Scientist: The target is the putative pterin-4-alpha-carbinolamine dehydratase from Bordetella bronchiseptica.

Target sequence: MSTEFPMRIGAEVALPALQGWNAAAGRDAIEKRYRFDNFNAAFGFMARVAMFAEKMDHHPEWRNVYNRVDVTLTTHDAGGVTELDVRMAQFMDEAAGRLGATGLPARADQPRT

Starting minibinder: MSREAWADMFEDYFYYALDFGFDTEEDLEKALEIFLKVMAQTFEDQGGDPEEFEELYDLITELFEELLEEYREAS

Colleague: Every structure and outcome here is predicted, with nothing measured.

Scientist: What does changing the binder's Ala5 to Thr, in helix 1, do?

Colleague: The prediction hardly moves, so the starting design remains the parent. Either side chain only grazes the target's Asn40.

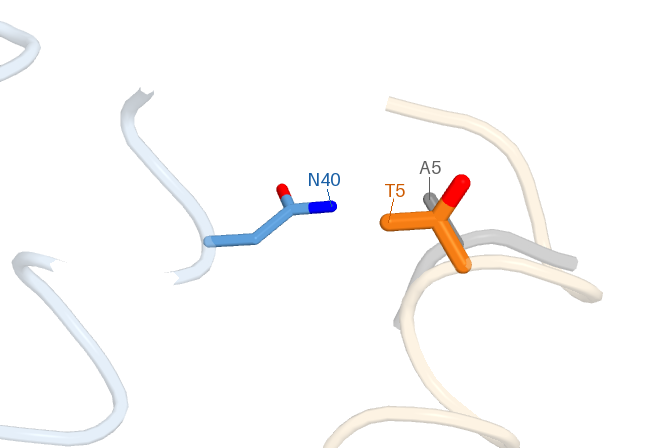
Ala5 to Thr beside target Asn40, with the old side chain gray, the new one orange and target residues blue. Only one of the repeated predictions is pictured each time, with dashes for its possible hydrogen bonds; the discussion ignores those that don't recur across predictions.

Scientist: And Met9 to Arg, one turn along?

Colleague: That mutant is more likely to bind, by the model, and becomes the parent. Methionine rested against target Asn40 and Phe43. Arginine lies against target Gly44 and hydrogen-bonds to both the side chain and backbone of Asn40. Those bonds probably outweigh any repulsion from the target's nearby Arg48.

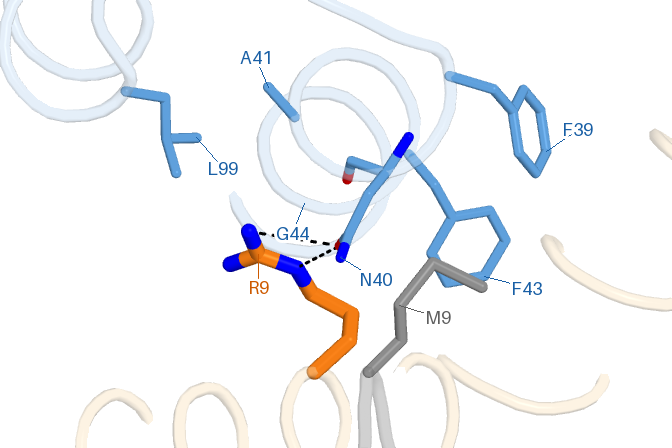
Met9 to Arg, with target Asn40, Phe43 and Gly44.

Scientist: What about Phe22 to Tyr in the loop, with Met39 to Leu and Gln41 to Met in helix 2?

Colleague: They come out behind in the prediction. Tyr22 gains a hydrogen bond to the backbone of target Met51 but loses contact with Lys55. Leu39 still meets target Phe43, and Met41 reaches target Trp62. The binder's Arg9 loses its backbone bond, a possible cost that cannot be pinned on one edit.

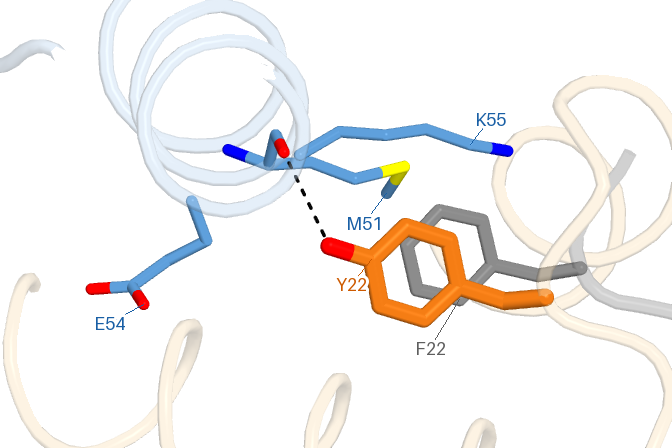
Phe22 to Tyr, with target Met51, Glu54 and Lys55.

Scientist: And Gln41 to Met alone?

Colleague: By the model, it is less likely to bind. Glutamine has no stable contact in this parent, and methionine only brushes target Trp62, so the contacts don't explain the drop.

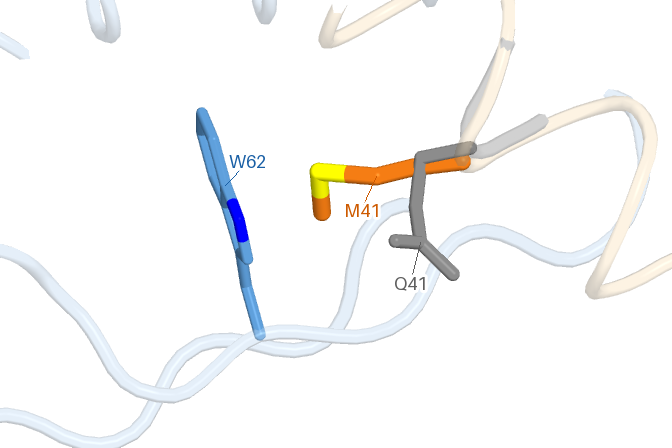
Gln41 to Met beside target Trp62.

Scientist: How about Ala5 to His, Asp12 to Glu and Ile34 to Phe?

Colleague: This mutant falls far behind in the prediction, with no reliable placement on the target. In the parent, Asp12 forms a salt bridge with target Arg48, and Ile34 in helix 2 fits against target Ala50, Met51 and Glu54. A ring may be too bulky there, but that edit isn't isolated.

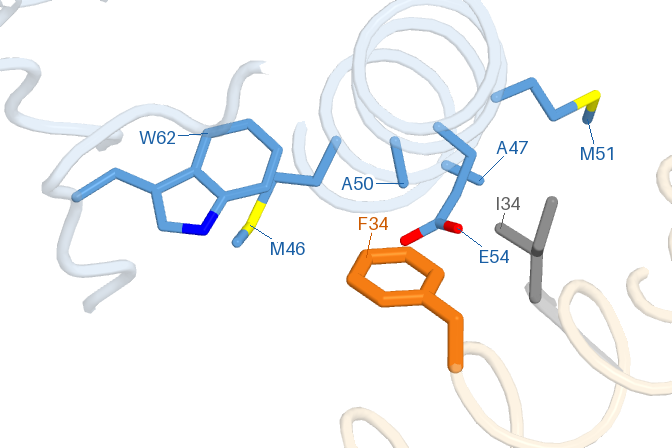
Ile34 to Phe, with target Ala50, Met51 and Glu54.

Scientist: What happens with Arg9 to Leu, Met39 to Leu and Thr42 to Val?

Colleague: Binding becomes far less likely, by the model. Leu9 touches target Asn40 and Phe43, but its side chain cannot hydrogen-bond. Leu39 and Val42 both keep target Phe43, though Val42 gives up threonine's contact with target Phe39. The binder's Asp12 also loses its salt bridge, so missing polar contacts may contribute.

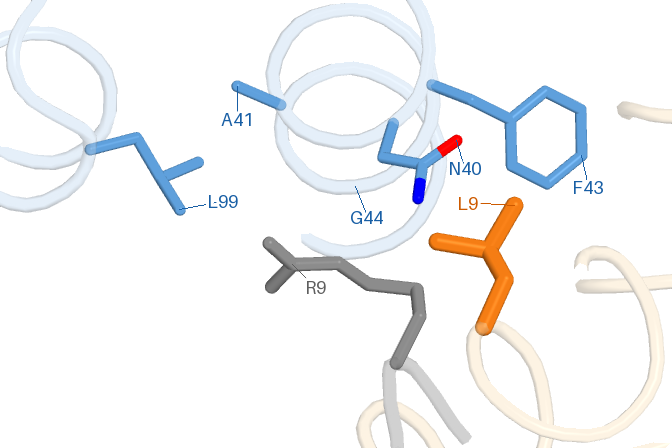
Arg9 to Leu, with target Asn40, Phe43 and Gly44.

Scientist: And Tyr16 to Glu, Phe20 to Arg and Thr42 to Trp?

Colleague: The prediction puts them far behind and cannot place the binder with confidence. The two original rings in helix 1 covered target Arg48, Met51, Phe52, Lys55 and Phe91. Charges on that partly oily patch could hurt, as could tryptophan's bulk where threonine met target Phe39 and Phe43.

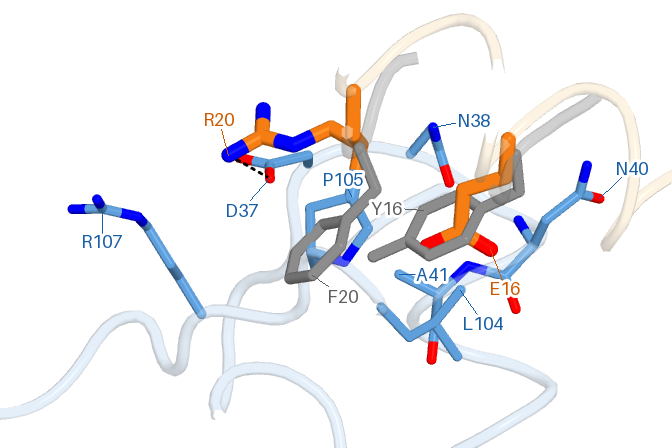
Tyr16 to Glu and Phe20 to Arg, with the old binder overlaid on the new pose near target Asp37, Asn40 and Arg107.

Scientist: What about Phe20 to Asn, with Asp45 to Gln and Gln46 to Asn in helix 2?

Colleague: These come out ahead in the prediction, and all three pass into the parent. Asn20 gives up the ring's packing, while its backbone hydrogen-bonds to target Lys55. Asp45 had no lasting contact, but Gln45 bonds to the backbone of target Trp62 and Asn64 and leans on Arg63. Asn46 keeps a bond to target Asn64 and adds one to the backbone of Tyr66. Amides both donate and accept hydrogen bonds, which plausibly suits this strand and loop, though the credit belongs to the group.

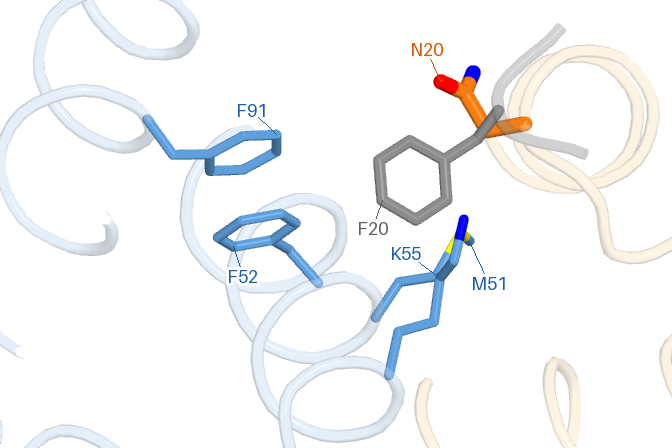
Phe20 to Asn, with target Met51, Phe52, Lys55 and Phe91.

Scientist: How do Met1 to Arg, Phe35 to Trp and Gln41 to Met fare?

Colleague: The model makes this mutant less likely to bind. Trp35 keeps target Phe43 and adds Ala47, but Arg1 loses methionine's hold on target Phe39 and Asn40. Gln41 hydrogen-bonds to target Trp62 in this parent, whereas Met41 simply rests against it. Either loss might matter.

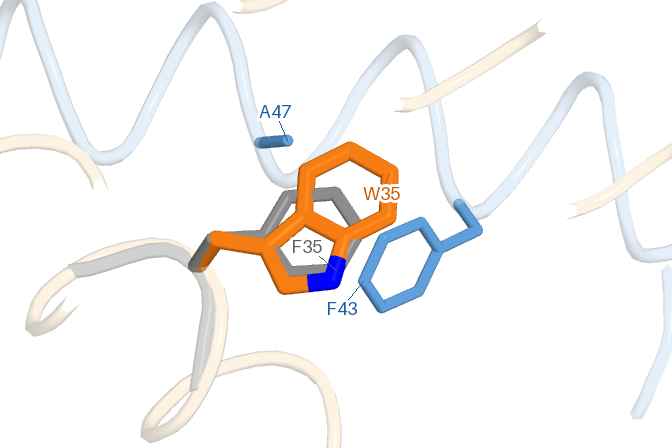
Phe35 to Trp, with target Phe43 and Ala47.

Scientist: And Leu18 to Ile, Phe22 to Tyr and Leu32 to His?

Colleague: They draw level in the prediction, so the parent stays. Positions 18 and 32 make no consistent target contact before or after, and Tyr22 covers target Met51 and Lys55 as phenylalanine did. The binder's Tyr16 and Asn20 lose their respective contacts with those residues at no evident net cost.

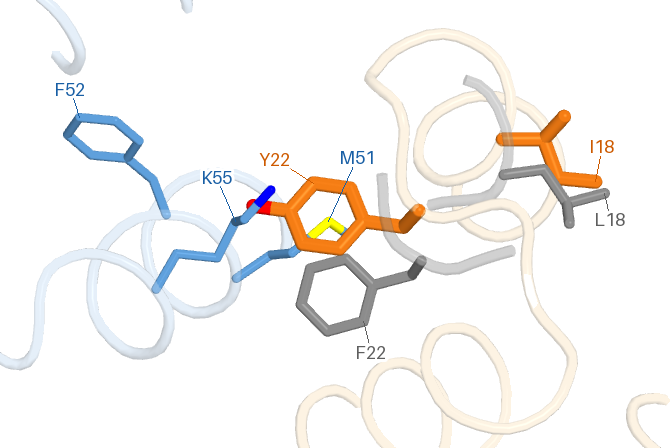
Phe22 to Tyr and Leu18 to Ile, with target Met51, Phe52 and Lys55.

Scientist: What about Phe22 to Tyr, Gln41 to Met and Glu51 to Asp?

Colleague: This mutant comes out slightly ahead in the prediction and becomes the parent. Tyr22 keeps the same partners, Met41 trades the hydrogen bond to target Trp62 for packing, and binder position 51, in helix 3, stays off the interface. The contacts don't explain the gain, especially as Met41 alone set an earlier parent back.

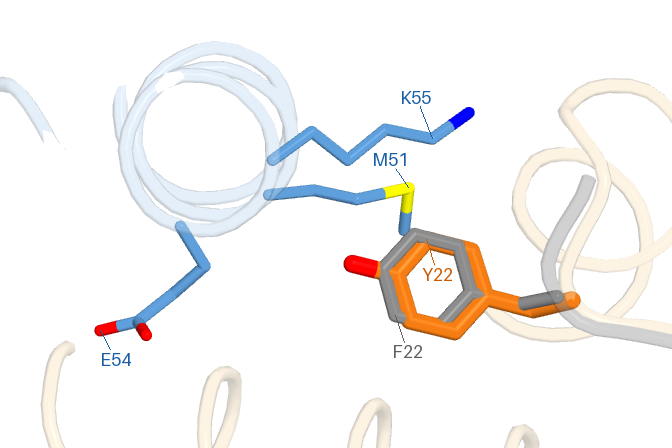
Phe22 to Tyr near target Met51, Glu54 and Lys55.

Scientist: And Arg9 to Leu, Tyr22 to Phe and Gln45 to Asp?

Colleague: That combination is far less likely to bind, by the model. Phe22 preserves the loop's contacts, but Leu9 loses both bonds to target Asn40, and the shorter Asp45 keeps target Asn64 while dropping Trp62 and Arg63. The binder's Asp12 salt bridge goes too. Weakening two polar anchors together is a plausible cause.

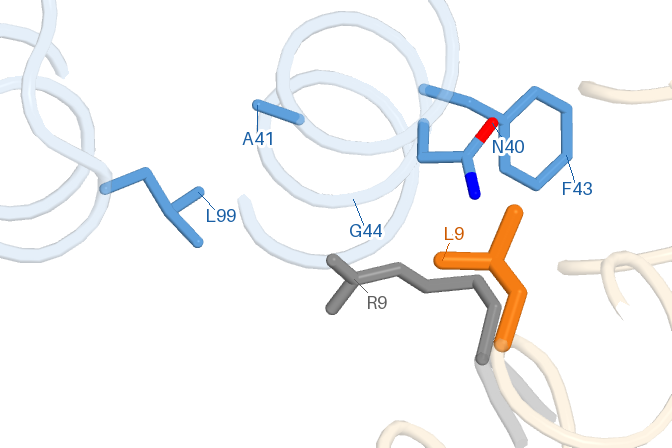
Arg9 to Leu near target Asn40, Phe43 and Gly44.

Scientist: What do Asn20 to Phe, Met39 to Leu and Thr42 to Val do?

Colleague: The prediction is about unchanged, and they aren't kept. Leu39 and Val42 retain their predecessors' contacts. Phe20 regains target Met51, Phe52 and Phe91, perhaps offsetting the hydrogen bonds lost by the binder's Asn46. This tolerance hints that Leu9 drove the earlier drop when it accompanied Leu39 and Val42, although the parent differed.

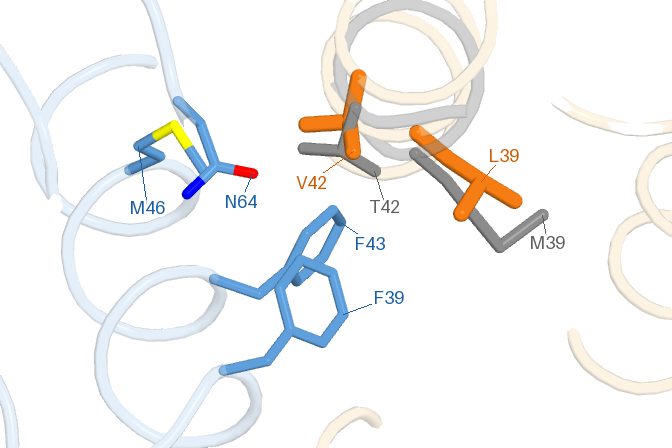
Thr42 to Val and Met39 to Leu, with target Phe39, Phe43 and Met46.

Scientist: How about Ala5 to Leu, Arg9 to Asn and Tyr16 to Asp?

Colleague: They trail the parent in the prediction. Leu5 still only skims target Asn40. Asn9 keeps both bonds to that residue but loses target Phe43 and Gly44, suggesting that arginine's length matters too. Asp16 takes over the salt bridge to target Arg48 from the binder's Asp12 and gives up tyrosine's packing on target Met51.

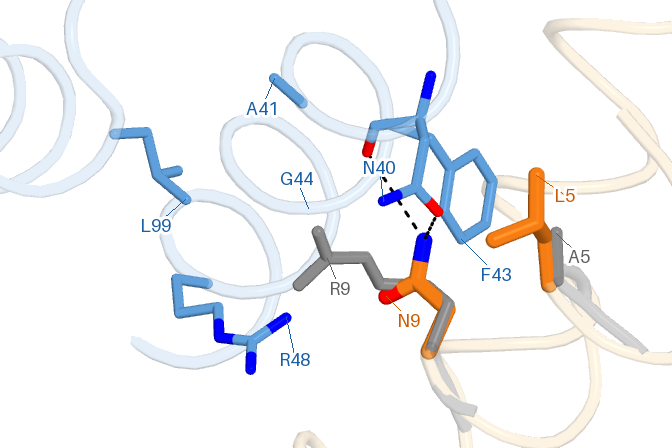
Arg9 to Asn and Ala5 to Leu, with target Asn40, Phe43 and Gly44.

Scientist: And Trp6 to Ile, Asn20 to Ser and Gln45 to Glu?

Colleague: By the model, binding is much less likely. Ile6 keeps target Phe43 but no longer spans to Phe39, while Ser20 preserves the backbone bond to target Lys55. Glu45 loses the bond to target Trp62, perhaps because it lacks glutamine's side-chain donor. The binder's Asp12 and Met41 lose contacts as well, so no single cause stands out.

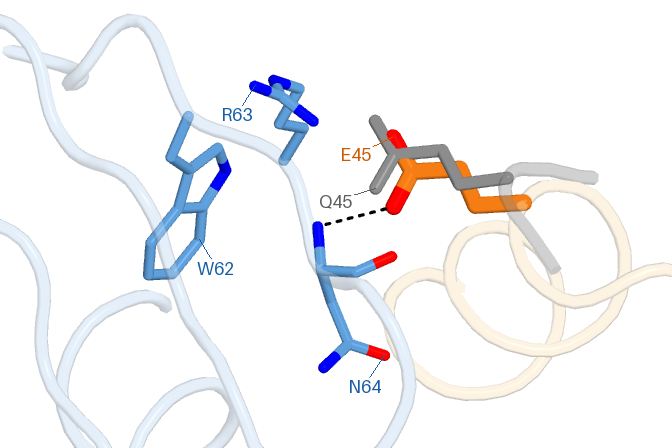
Gln45 to Glu, with target Trp62, Arg63 and Asn64.

Scientist: What about Tyr22 to Asn alone?

Colleague: It comes out far behind in the prediction. The ring lay across target Met51 and Lys55, which the small, polar asparagine scarcely reaches. Farther away, the binder's Met1 and Arg9 also lose contacts, so the ring may help seat the whole binder.

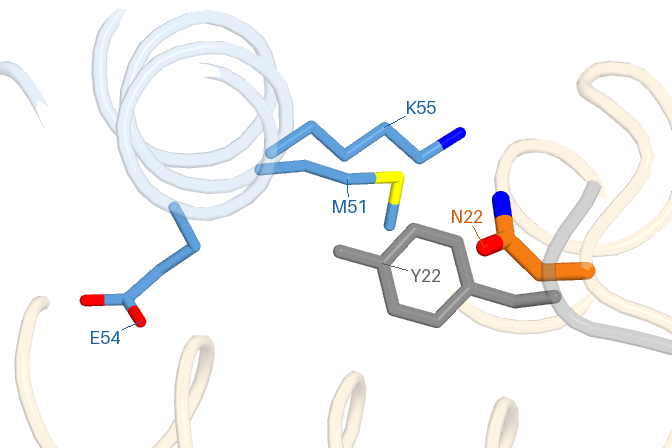
Tyr22 to Asn, with target Met51, Glu54 and Lys55.

Scientist: And Thr42 to Ser?

Colleague: The model finds it about as likely to bind, so threonine stays. Serine, a methyl group smaller, keeps target Phe39 and Phe43, loses Met46 and hydrogen-bonds to Asn64, apparently an even trade.

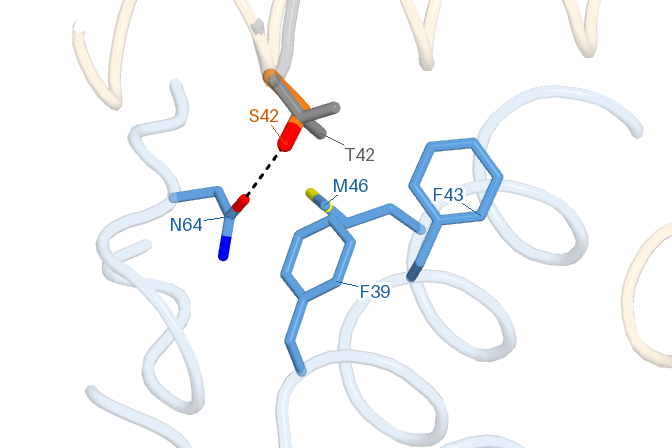
Thr42 to Ser, with target Phe39, Phe43, Met46 and Asn64.

Scientist: What does Tyr16 to Glu do alone?

Colleague: It roughly ties in the prediction and isn't kept. Glutamate loses target Met51 and forms a salt bridge with Arg48, while the binder's Asp12 loses its own. One bridge seems merely to replace another.

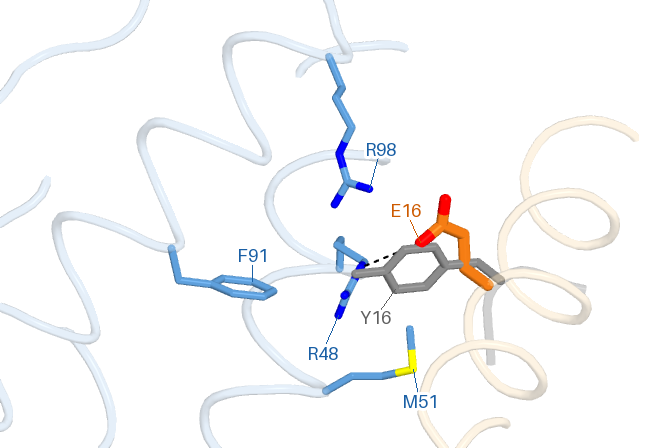
Tyr16 to Glu, with target Arg48 and Met51.

Scientist: Which design is best overall?

Colleague: The one carrying Met9 to Arg, Phe20 to Asn, Phe22 to Tyr, Gln41 to Met, Asp45 to Gln, Gln46 to Asn and Glu51 to Asp. It comes out far ahead of the start in the prediction, with a confidently modelled interface.

Its sequence: MSREAWADRFEDYFYYALDNGYDTEEDLEKALEIFLKVMAMTFEQNGGDPDEFEELYDLITELFEELLEEYREAS

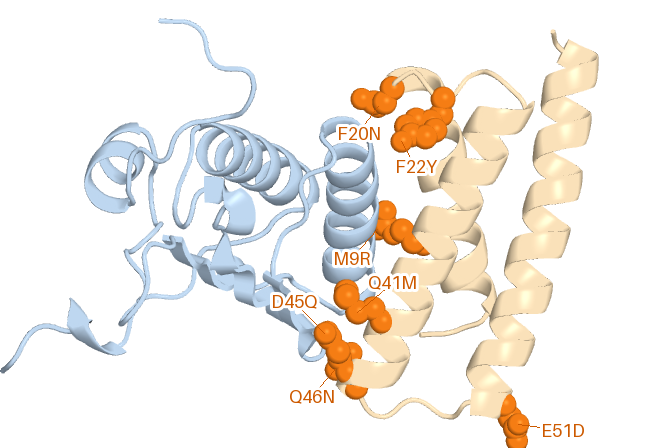
The final complex, with the target pale blue, the binder pale orange and side chains that differ from the start as orange spheres.

Scientist: So what does this target want from a binder?

Colleague: The predictions favor a hydrophobic face with polar anchors. The binder's Trp6, Phe35, Val38, Met39 and Thr42 surround target Phe43, while its Tyr13, Tyr16, Ala17, Tyr22 and Ile34 cover target Met51. The clearest preferences are a ring at binder position 22, Phe or Tyr, and a long hydrogen-bonding Arg at 9 for target Asn40. Amides at 45 and 46 appear to suit the target's Trp62 to Tyr66 stretch, though only grouped edits support that.

There is room for Glu at binder position 16, Phe or Asn at 20, Leu at 39, and Ser or Val at 42, while Met at 41 depends on context. The predictions argue against a small polar residue at 22 and, less directly, against Leu or Asn at 9, acids at 45, a smaller side chain at 6, and bulky rings at 34 or 42.